User: The site on epoxyqueuosine reductase QueH from Dehalococcoides mccartyi mixes charged side chains, exposed backbone and aromatic patches. How can an antibody Fv cover the greasy parts while repaying the polar groups for the water they lose?

Target: MAPKLLLHGCCAHCTAYSFKYWQEQGFAVSVYWYNPNIHPFMEHQSRLEAMRKLSAEMGFELITEPSYHMAEYFKNVSANVDGRCRICFDMRLGQTAAYAAGHGYEYFSSSLFISPHQKHQDAVCSAEALAKETGVRFAYADLRKRYSDSRHITKPLDLYRQQYCGCVYSEYERFGKPNSPA

Starting Fv: VH: EVQLLESGGGLVQPGGSLRLSCAASGFTFKDYEMSWVRQAPGKGLEWVSWISSTGWNIWYADSVKGRFTISRDNSKNTLYLQMNSLRAEDTAVYYCARNHGMWSGEDFDYWGQGTTVTVSS VL: QAVLTQPASLSASPGASASLTCTLRSGINVGKYQIYWYQQKPGSPPQYLLRYKSDSNKQQGSGVPSRFSGSKDASANAGILLISGLQSEDEADYYCMIWYSKAYVFGGGTKLTVL

Computed backbone of the complex, before any changes:
Amino acid sequence: MAPKLLLHGCCAHCTAYSFKYWQEQGFAVSVYWYNPNIHPFMEHQSRLEAMRKLSAEMGFELITEPSYHMAEYFKNVSANVDGRCRICFDMRLGQTAAYAAGHGYEYFSSSLFISPHQKHQDAVCSAEALAKETGVRFAYADLRKRYSDSRHITKPLDLYRQQYCGCVYSEYERFGKPNSPA
Amino acid sequence: EVQLLESGGGLVQPGGSLRLSCAASGFTFKDYEMSWVRQAPGKGLEWVSWISSTGWNIWYADSVKGRFTISRDNSKNTLYLQMNSLRAEDTAVYYCARNHGMWSGEDFDYWGQGTTVTVSS
Amino acid sequence: QAVLTQPASLSASPGASASLTCTLRSGINVGKYQIYWYQQKPGSPPQYLLRYKSDSNKQQGSGVPSRFSGSKDASANAGILLISGLQSEDEADYYCMIWYSKAYVFGGGTKLTVL
């Protein structure tokens, strides 16, 4: 049987090629949606709907957490906003690894590792630590040079286009400063 | 045919430094976590440090934090331990050991023969 | 309190069984952990024997005889290494290990004497 891999999907645009890549490596891949870092709730829902459309188009299983966990995100981040990205990775990848451990997945990974705009090393360090803690193997590939391949898959689908990284801190950083681009 | 070969041990005075190396062969080194483990004469095993397969994530035992630095060069299949500010209690046999791999392997499933570090005035 | 506690010594007769215990500190649930076991003979490095989390999640080291097996005693909060059909070459130090709190933790070791 093909080994099972649980792929955290940070957004549809990062997931399209990431899913294809791991499927081509011989894994039985399911995509896991857990993104308490996306605010406000309606933005979260717009990005989740884009992922659902991608799931229907590409035929992958999409697993969603029933709870949004926004309050827990802010509880964990509020004392260290400048260092929030590592905390955010720990939450999202931690939930993915825990789900994998409890549901017979031998491997986990994330669509985060295709993004040219994420703190790649911090995300890798988070996943490595979580693999150690949970006993689930972290399948790593640096896919940042393949981001355009993922965009090639998603552009014809006319999916919702996100305007900022995800959290309200990143929204303010992009749009709320003097002389910010329109 | 996994092989780990340590070198760089020796006699050093308190406060001195040594650099240990571990040459790895018989497996895809870059896919595996690695550790140093030490054993003082007549004593048990003590984990010293761990480094992830990428080298980006590192942990140390409290007894060596700030004095020892683990590193790896995946292009040379080599693990390193830089030991500074050495103390008498650092006297031990130092083992290079393989940890969990990305695709296979178990924690400390292969060990080198060890290299001896003696810290004495 | 030590994270892992092993008895310092154990004696058993050739052909008998030895049951080596690795007790976790109160408050650390043995059920959550992979328990690793290593054998060390005088003058040699340790050798990996096996890992046990559950009957469906265990691994035997390469070349390790099937008379070595792992289990857990939940009521004692302990990992167990069972060595059946003891042979004279089984006389060695035996260490357990877990990953706990961002550190690898070894037990203090048990010296097994085969009399």

Model: Comparing each mutant with the running best shows which side chains suit it. All structures and binding effects here are computed, with no experimental measurement behind them. HC and LC mark the binder's heavy and light chains, and numbering is sequential along each chain.

User: HC W56, in CDR-H2, lies against target H120, Q121 and V124. Is HC W56→L affinity-enhancing, affinity-reducing or neutral?

Model: Affinity-reducing, by prediction, so tryptophan stays. The mutant has no reliable modelled placement, but leucine may be too small to cover this stretch of helix.

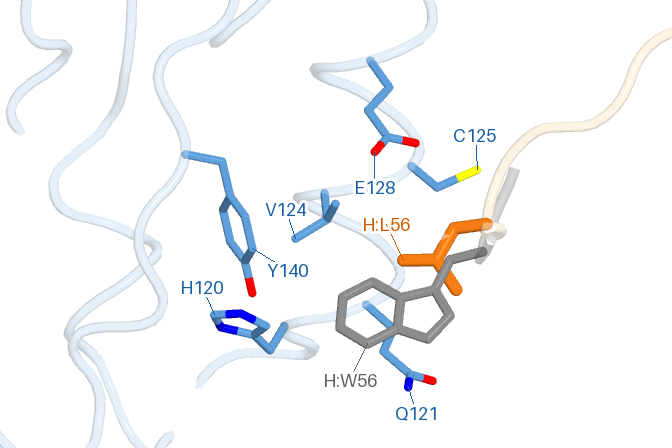
HC W56→L near target H120, Q121 and V124, with the old side chain gray, the new one orange and target residues blue. The close-ups each come from a single predicted structure, whose polar contacts are dashed; the text counts only contacts that most of the models share.

User: HC W59 rests on target A129. How does HC W59→Y affect the bound state?

Model: The modelled bound state is stabilised, making this the running best. Tyrosine only grazes A129, and HC H100 loses its hydrogen bond and packing with target R137, so the contacts do not explain the gain.

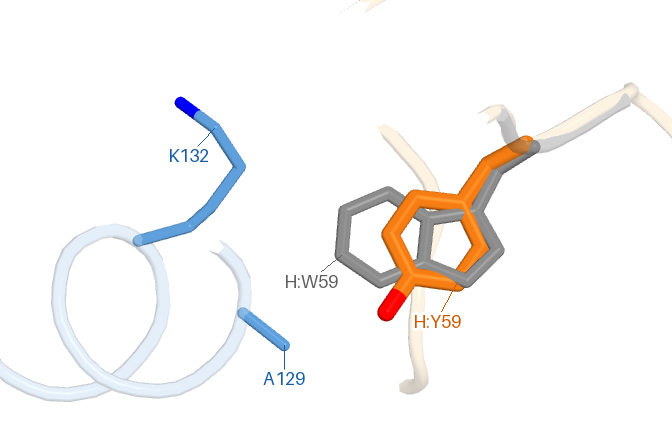
HC W59→Y with target A129 and K132.

User: In CDR-H3, the backbone of HC G105 hydrogen-bonds to target R137. Does HC G105→Q hold the target more firmly?

Model: No, less firmly in the prediction. Glutamine leans on R137, but the backbone bonds to it from HC 105 and HC G101 vanish, as does HC N57's hold on target C125. Despite extra packing elsewhere, the loop may need glycine's flexibility.

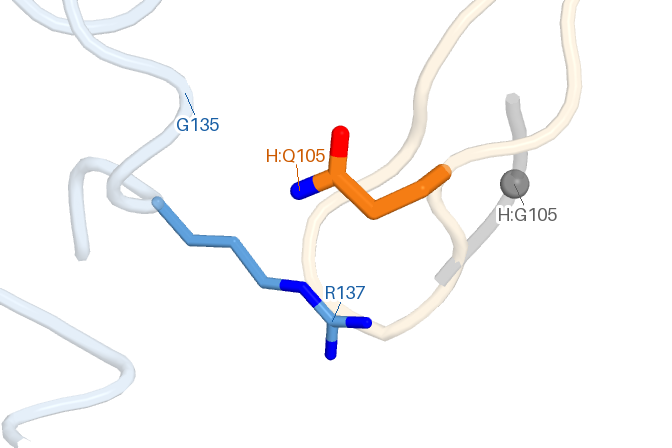
HC G105→Q with target G135 and R137.

User: HC N57 touches target C125 and E128, hydrogen-bonding to the C125 backbone. What happens to binding with HC N57→T?

Model: Predicted binding increases slightly, and the substitution is kept. Threonine touches and hydrogen-bonds to E128, while HC E106 gains a salt bridge with target R137. A short hydroxyl side chain plausibly suits the E128 carboxylate.

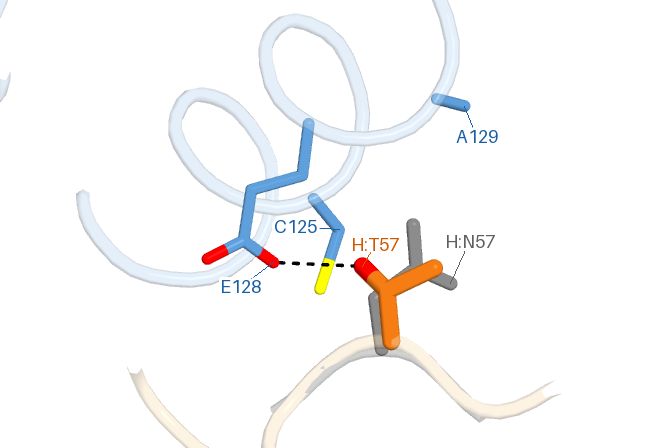
HC N57→T with target C125, E128 and A129.

User: LC Q34, in CDR-L1, has no lasting target contact. Should I expect LC Q34→H to leave binding intact or change it?

Model: Expect a change for the worse. Histidine makes no lasting contact either. HC E106 loses its salt bridge while HC W103 gains packing on target Y107 and A139, leaving the cause unclear.

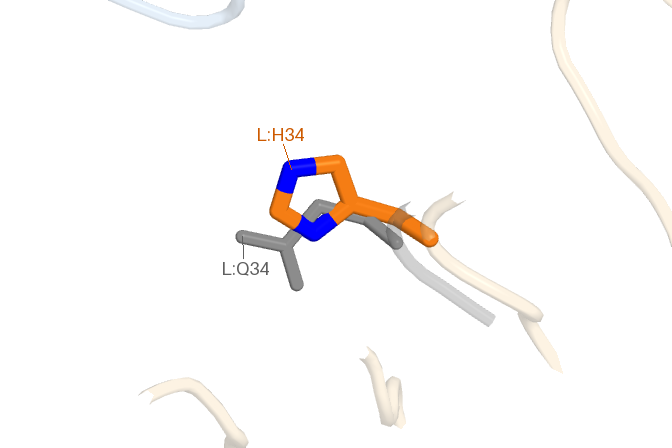
LC Q34→H, with no target residue near enough to draw.

User: HC S104 hydrogen-bonds through its backbone to target R137. How would you classify HC S104→W?

Model: As affinity-reducing in the prediction. Tryptophan merely brushes R137, and the backbone bond disappears, along with those from HC G101 and W103 and the HC E106 salt bridge. Its bulk probably distorts the loop, outweighing new contacts elsewhere.

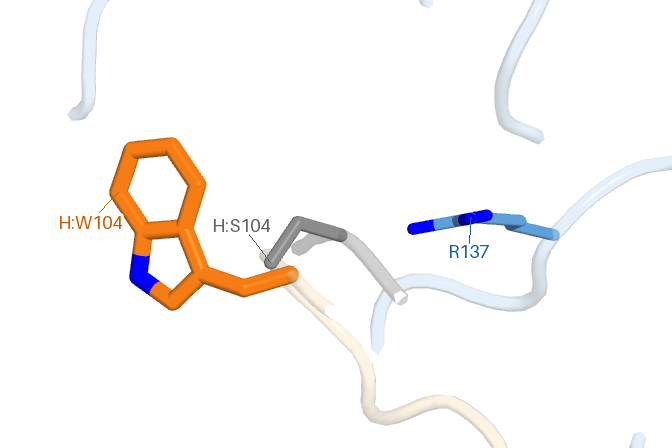
HC S104→W with target R137.

User: At that same backbone-bonded serine, what is the impact of HC S104→E on the bound state?

Model: The computed bound state is essentially unaltered, so serine stays. Glutamate preserves the backbone bond but forms no salt bridge with target R137, and HC E106 loses its own. The backbone seems to matter more here than added charge.

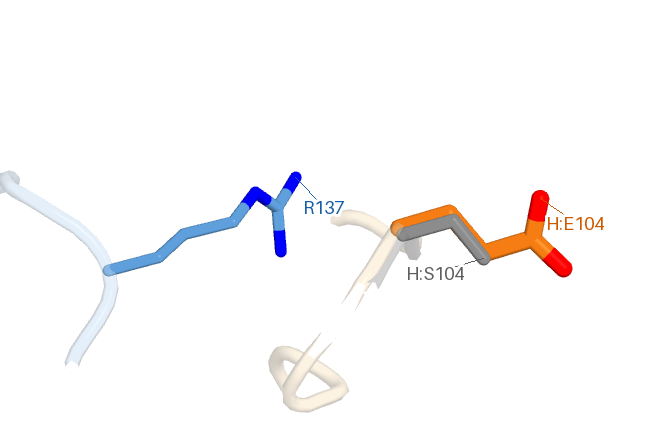
HC S104→E with target R137.

User: Back at LC Q34, which lacks a steady partner, does LC Q34→R leave the target bound more firmly?

Model: Yes, more firmly as modelled, and it joins the running best. Arginine hydrogen-bonds to the backbone of target K132 and T134, although the HC E106 salt bridge goes. Its length likely reaches carbonyls at the helix end that glutamine and histidine cannot.

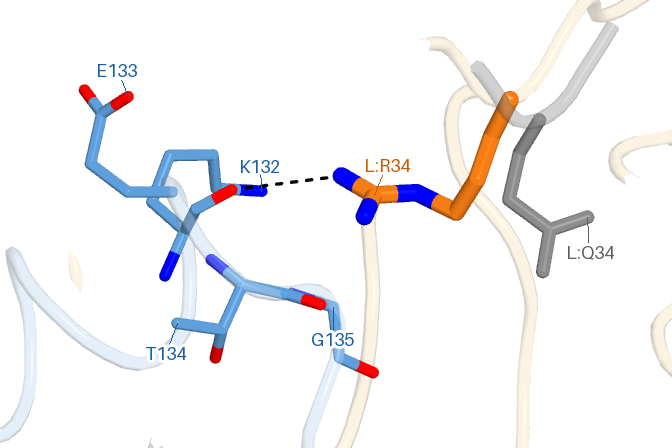
LC Q34→R with target K132, E133, T134 and G135.

User: HC H100 skims target K132 and R137. HC W103 sits against target W22 and F27, with a backbone bond to Y107. What happens with HC H100→K/W103→D?

Model: Predicted binding stays about level, and the pair is not kept. Lysine skims target G135 and R137, while aspartate retains the Y107 bond without the aromatic packing. That packing may be dispensable, though the substitutions could offset each other.

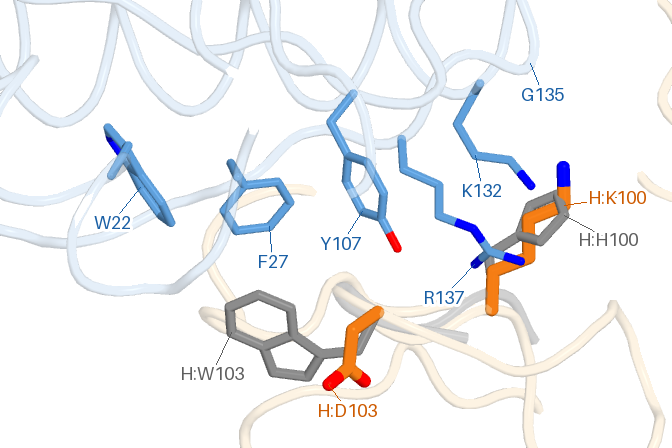
HC H100→K/W103→D with target W22, F27, Y107 and R137.

User: HC M102 contacts target Y140, while HC H100 is only loosely engaged. Would HC H100→K/M102→I change binding?

Model: Probably for the worse, according to the prediction. Isoleucine contacts target A139 instead, and lysine remains loosely engaged. HC E33 and D107 lose their salt bridges with target K132, a plausible cost that cannot be assigned to either substitution alone.

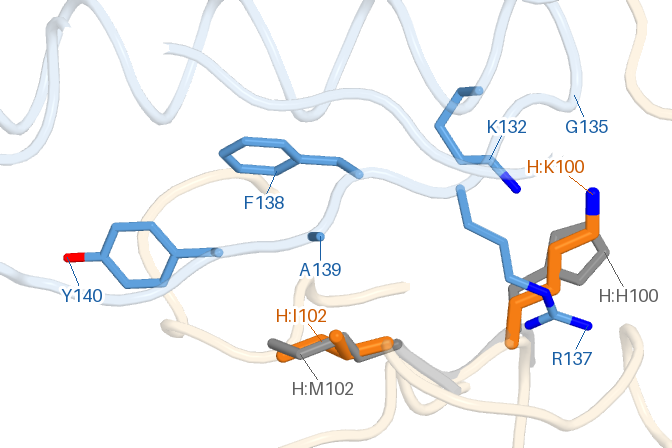
HC H100→K/M102→I with target K132, R137, A139 and Y140.

User: HC T57 hydrogen-bonds to target E128, and HC M102 meets target Y140. Which affinity class fits HC T57→S/M102→W?

Model: Strongly affinity-reducing, as computed. No dependable binding arrangement emerges, so contacts cannot explain it. Tryptophan might crowd the loop, or serine might miss threonine's methyl group.

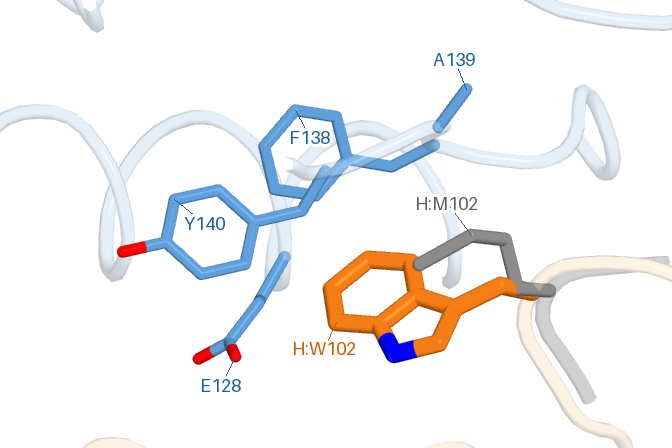
HC M102→W with target E128, F138, A139 and Y140.

User: HC N99 has no persistent target contact, and HC H100 grazes target K132 and R137. How would you characterise the bound state with HC N99→D/H100→R?

Model: It is predicted to be greatly stabilised, and both substitutions carry forward. Aspartate forms a salt bridge with K132. Arginine hydrogen-bonds to the target G135 backbone and lies against G135 and R137. Together these gains apparently outweigh placing a positive charge near R137, though neither substitution is tested alone.

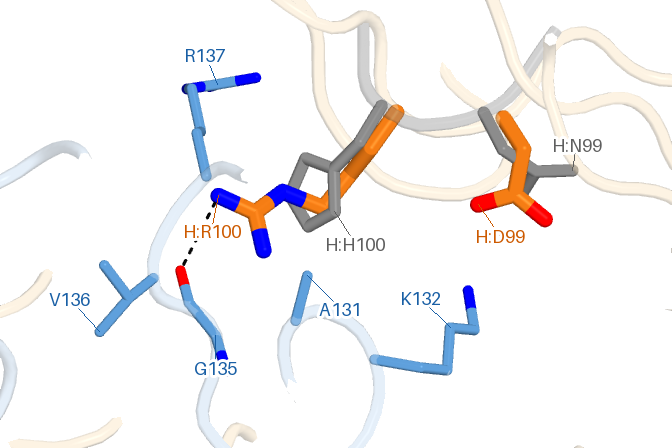
HC N99→D/H100→R with target K132, G135 and R137.

User: HC T57 bonds to target E128, and the HC S104 backbone to target R137. Does HC T57→I/S104→Y tighten the hold?

Model: No, the predicted hold is far weaker. Tyrosine keeps the backbone bond, but isoleucine trades E128 for packing on target C125, and HC D107 loses its salt bridge with target K132. Those polar losses may be responsible, with each substitution's share unknown.

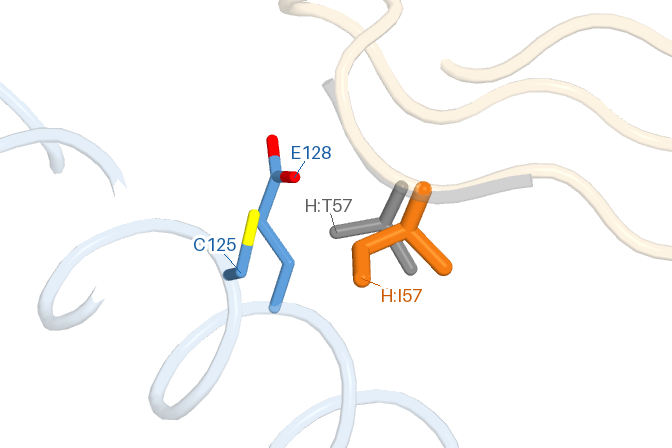
HC T57→I with target C125 and E128.

User: HC G101 also makes a backbone bond to target R137. What does HC G101→R do to binding?

Model: Computed binding decreases sharply. The bond survives, but HC M102 shifts from target Y140 toward W22 and Y107, and HC W103 leaves W22. A large side chain may rearrange a loop that relies on glycine.

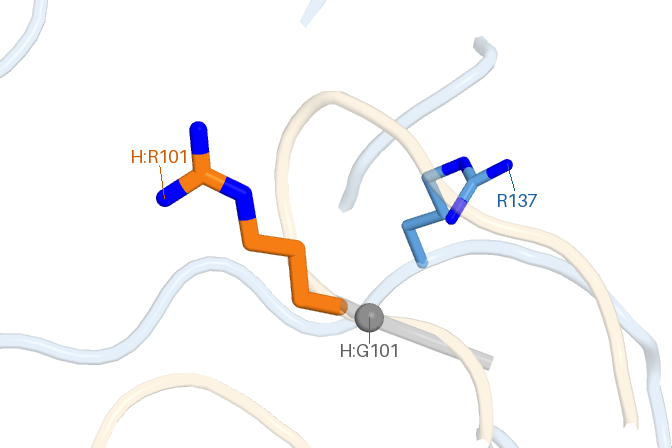
HC G101→R with target R137.

User: Given that HC T57 touches and hydrogen-bonds to target E128, should HC T57→R leave binding intact?

Model: It is expected to change for the worse. Arginine settles against target C125 and A129 without pairing with E128, and approaches target R86. The lost hydrogen bond and repulsion between the arginines are likely causes.

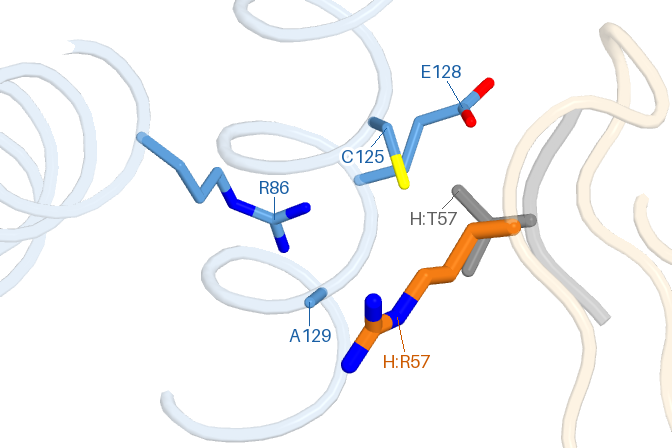
HC T57→R with target R86, C125, E128 and A129.

User: Which design ranks highest overall?

Model: The one carrying HC W59→Y/N57→T/N99→D/H100→R and LC Q34→R. It is predicted to bind far better than the start, with a confidently modelled interface.

Its sequence: VH: EVQLLESGGGLVQPGGSLRLSCAASGFTFKDYEMSWVRQAPGKGLEWVSWISSTGWTIYYADSVKGRFTISRDNSKNTLYLQMNSLRAEDTAVYYCARDRGMWSGEDFDYWGQGTTVTVSS VL: QAVLTQPASLSASPGASASLTCTLRSGINVGKYRIYWYQQKPGSPPQYLLRYKSDSNKQQGSGVPSRFSGSKDASANAGILLISGLQSEDEADYYCMIWYSKAYVFGGGTKLTVL

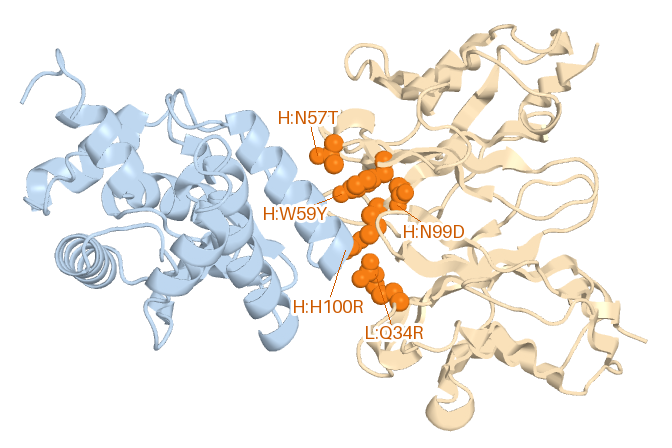
The whole final complex, with the target pale blue, the binder pale orange and side chains that differ from the start as orange spheres.

User: What does this target want from a binder?

Model: The predictions favor surrounding target K132 with carboxylates at HC 33, 99 and 107 and aromatic rings at HC 50, LC 99 and LC 104. For target E128, they favor small hydroxyl side chains at HC 52, 54 and 57. Arginines at LC 34 and HC 100 reach the target backbone around the helix end.

Tryptophan is preferred over leucine at HC 56, and tyrosine over tryptophan at HC 59. HC M102 and W103 cover the hydrophobic surface around target Y140 and W22, though the need for that tryptophan is uncertain.

Target R137 is held largely by CDR-H3 backbone, favoring glycine at HC 101 and 105, with serine or glutamate tolerated at HC 104. The predictions argue against enlarging those glycines, placing tryptophan at HC 104 or arginine at HC 57, and sacrificing salt bridges to target K132.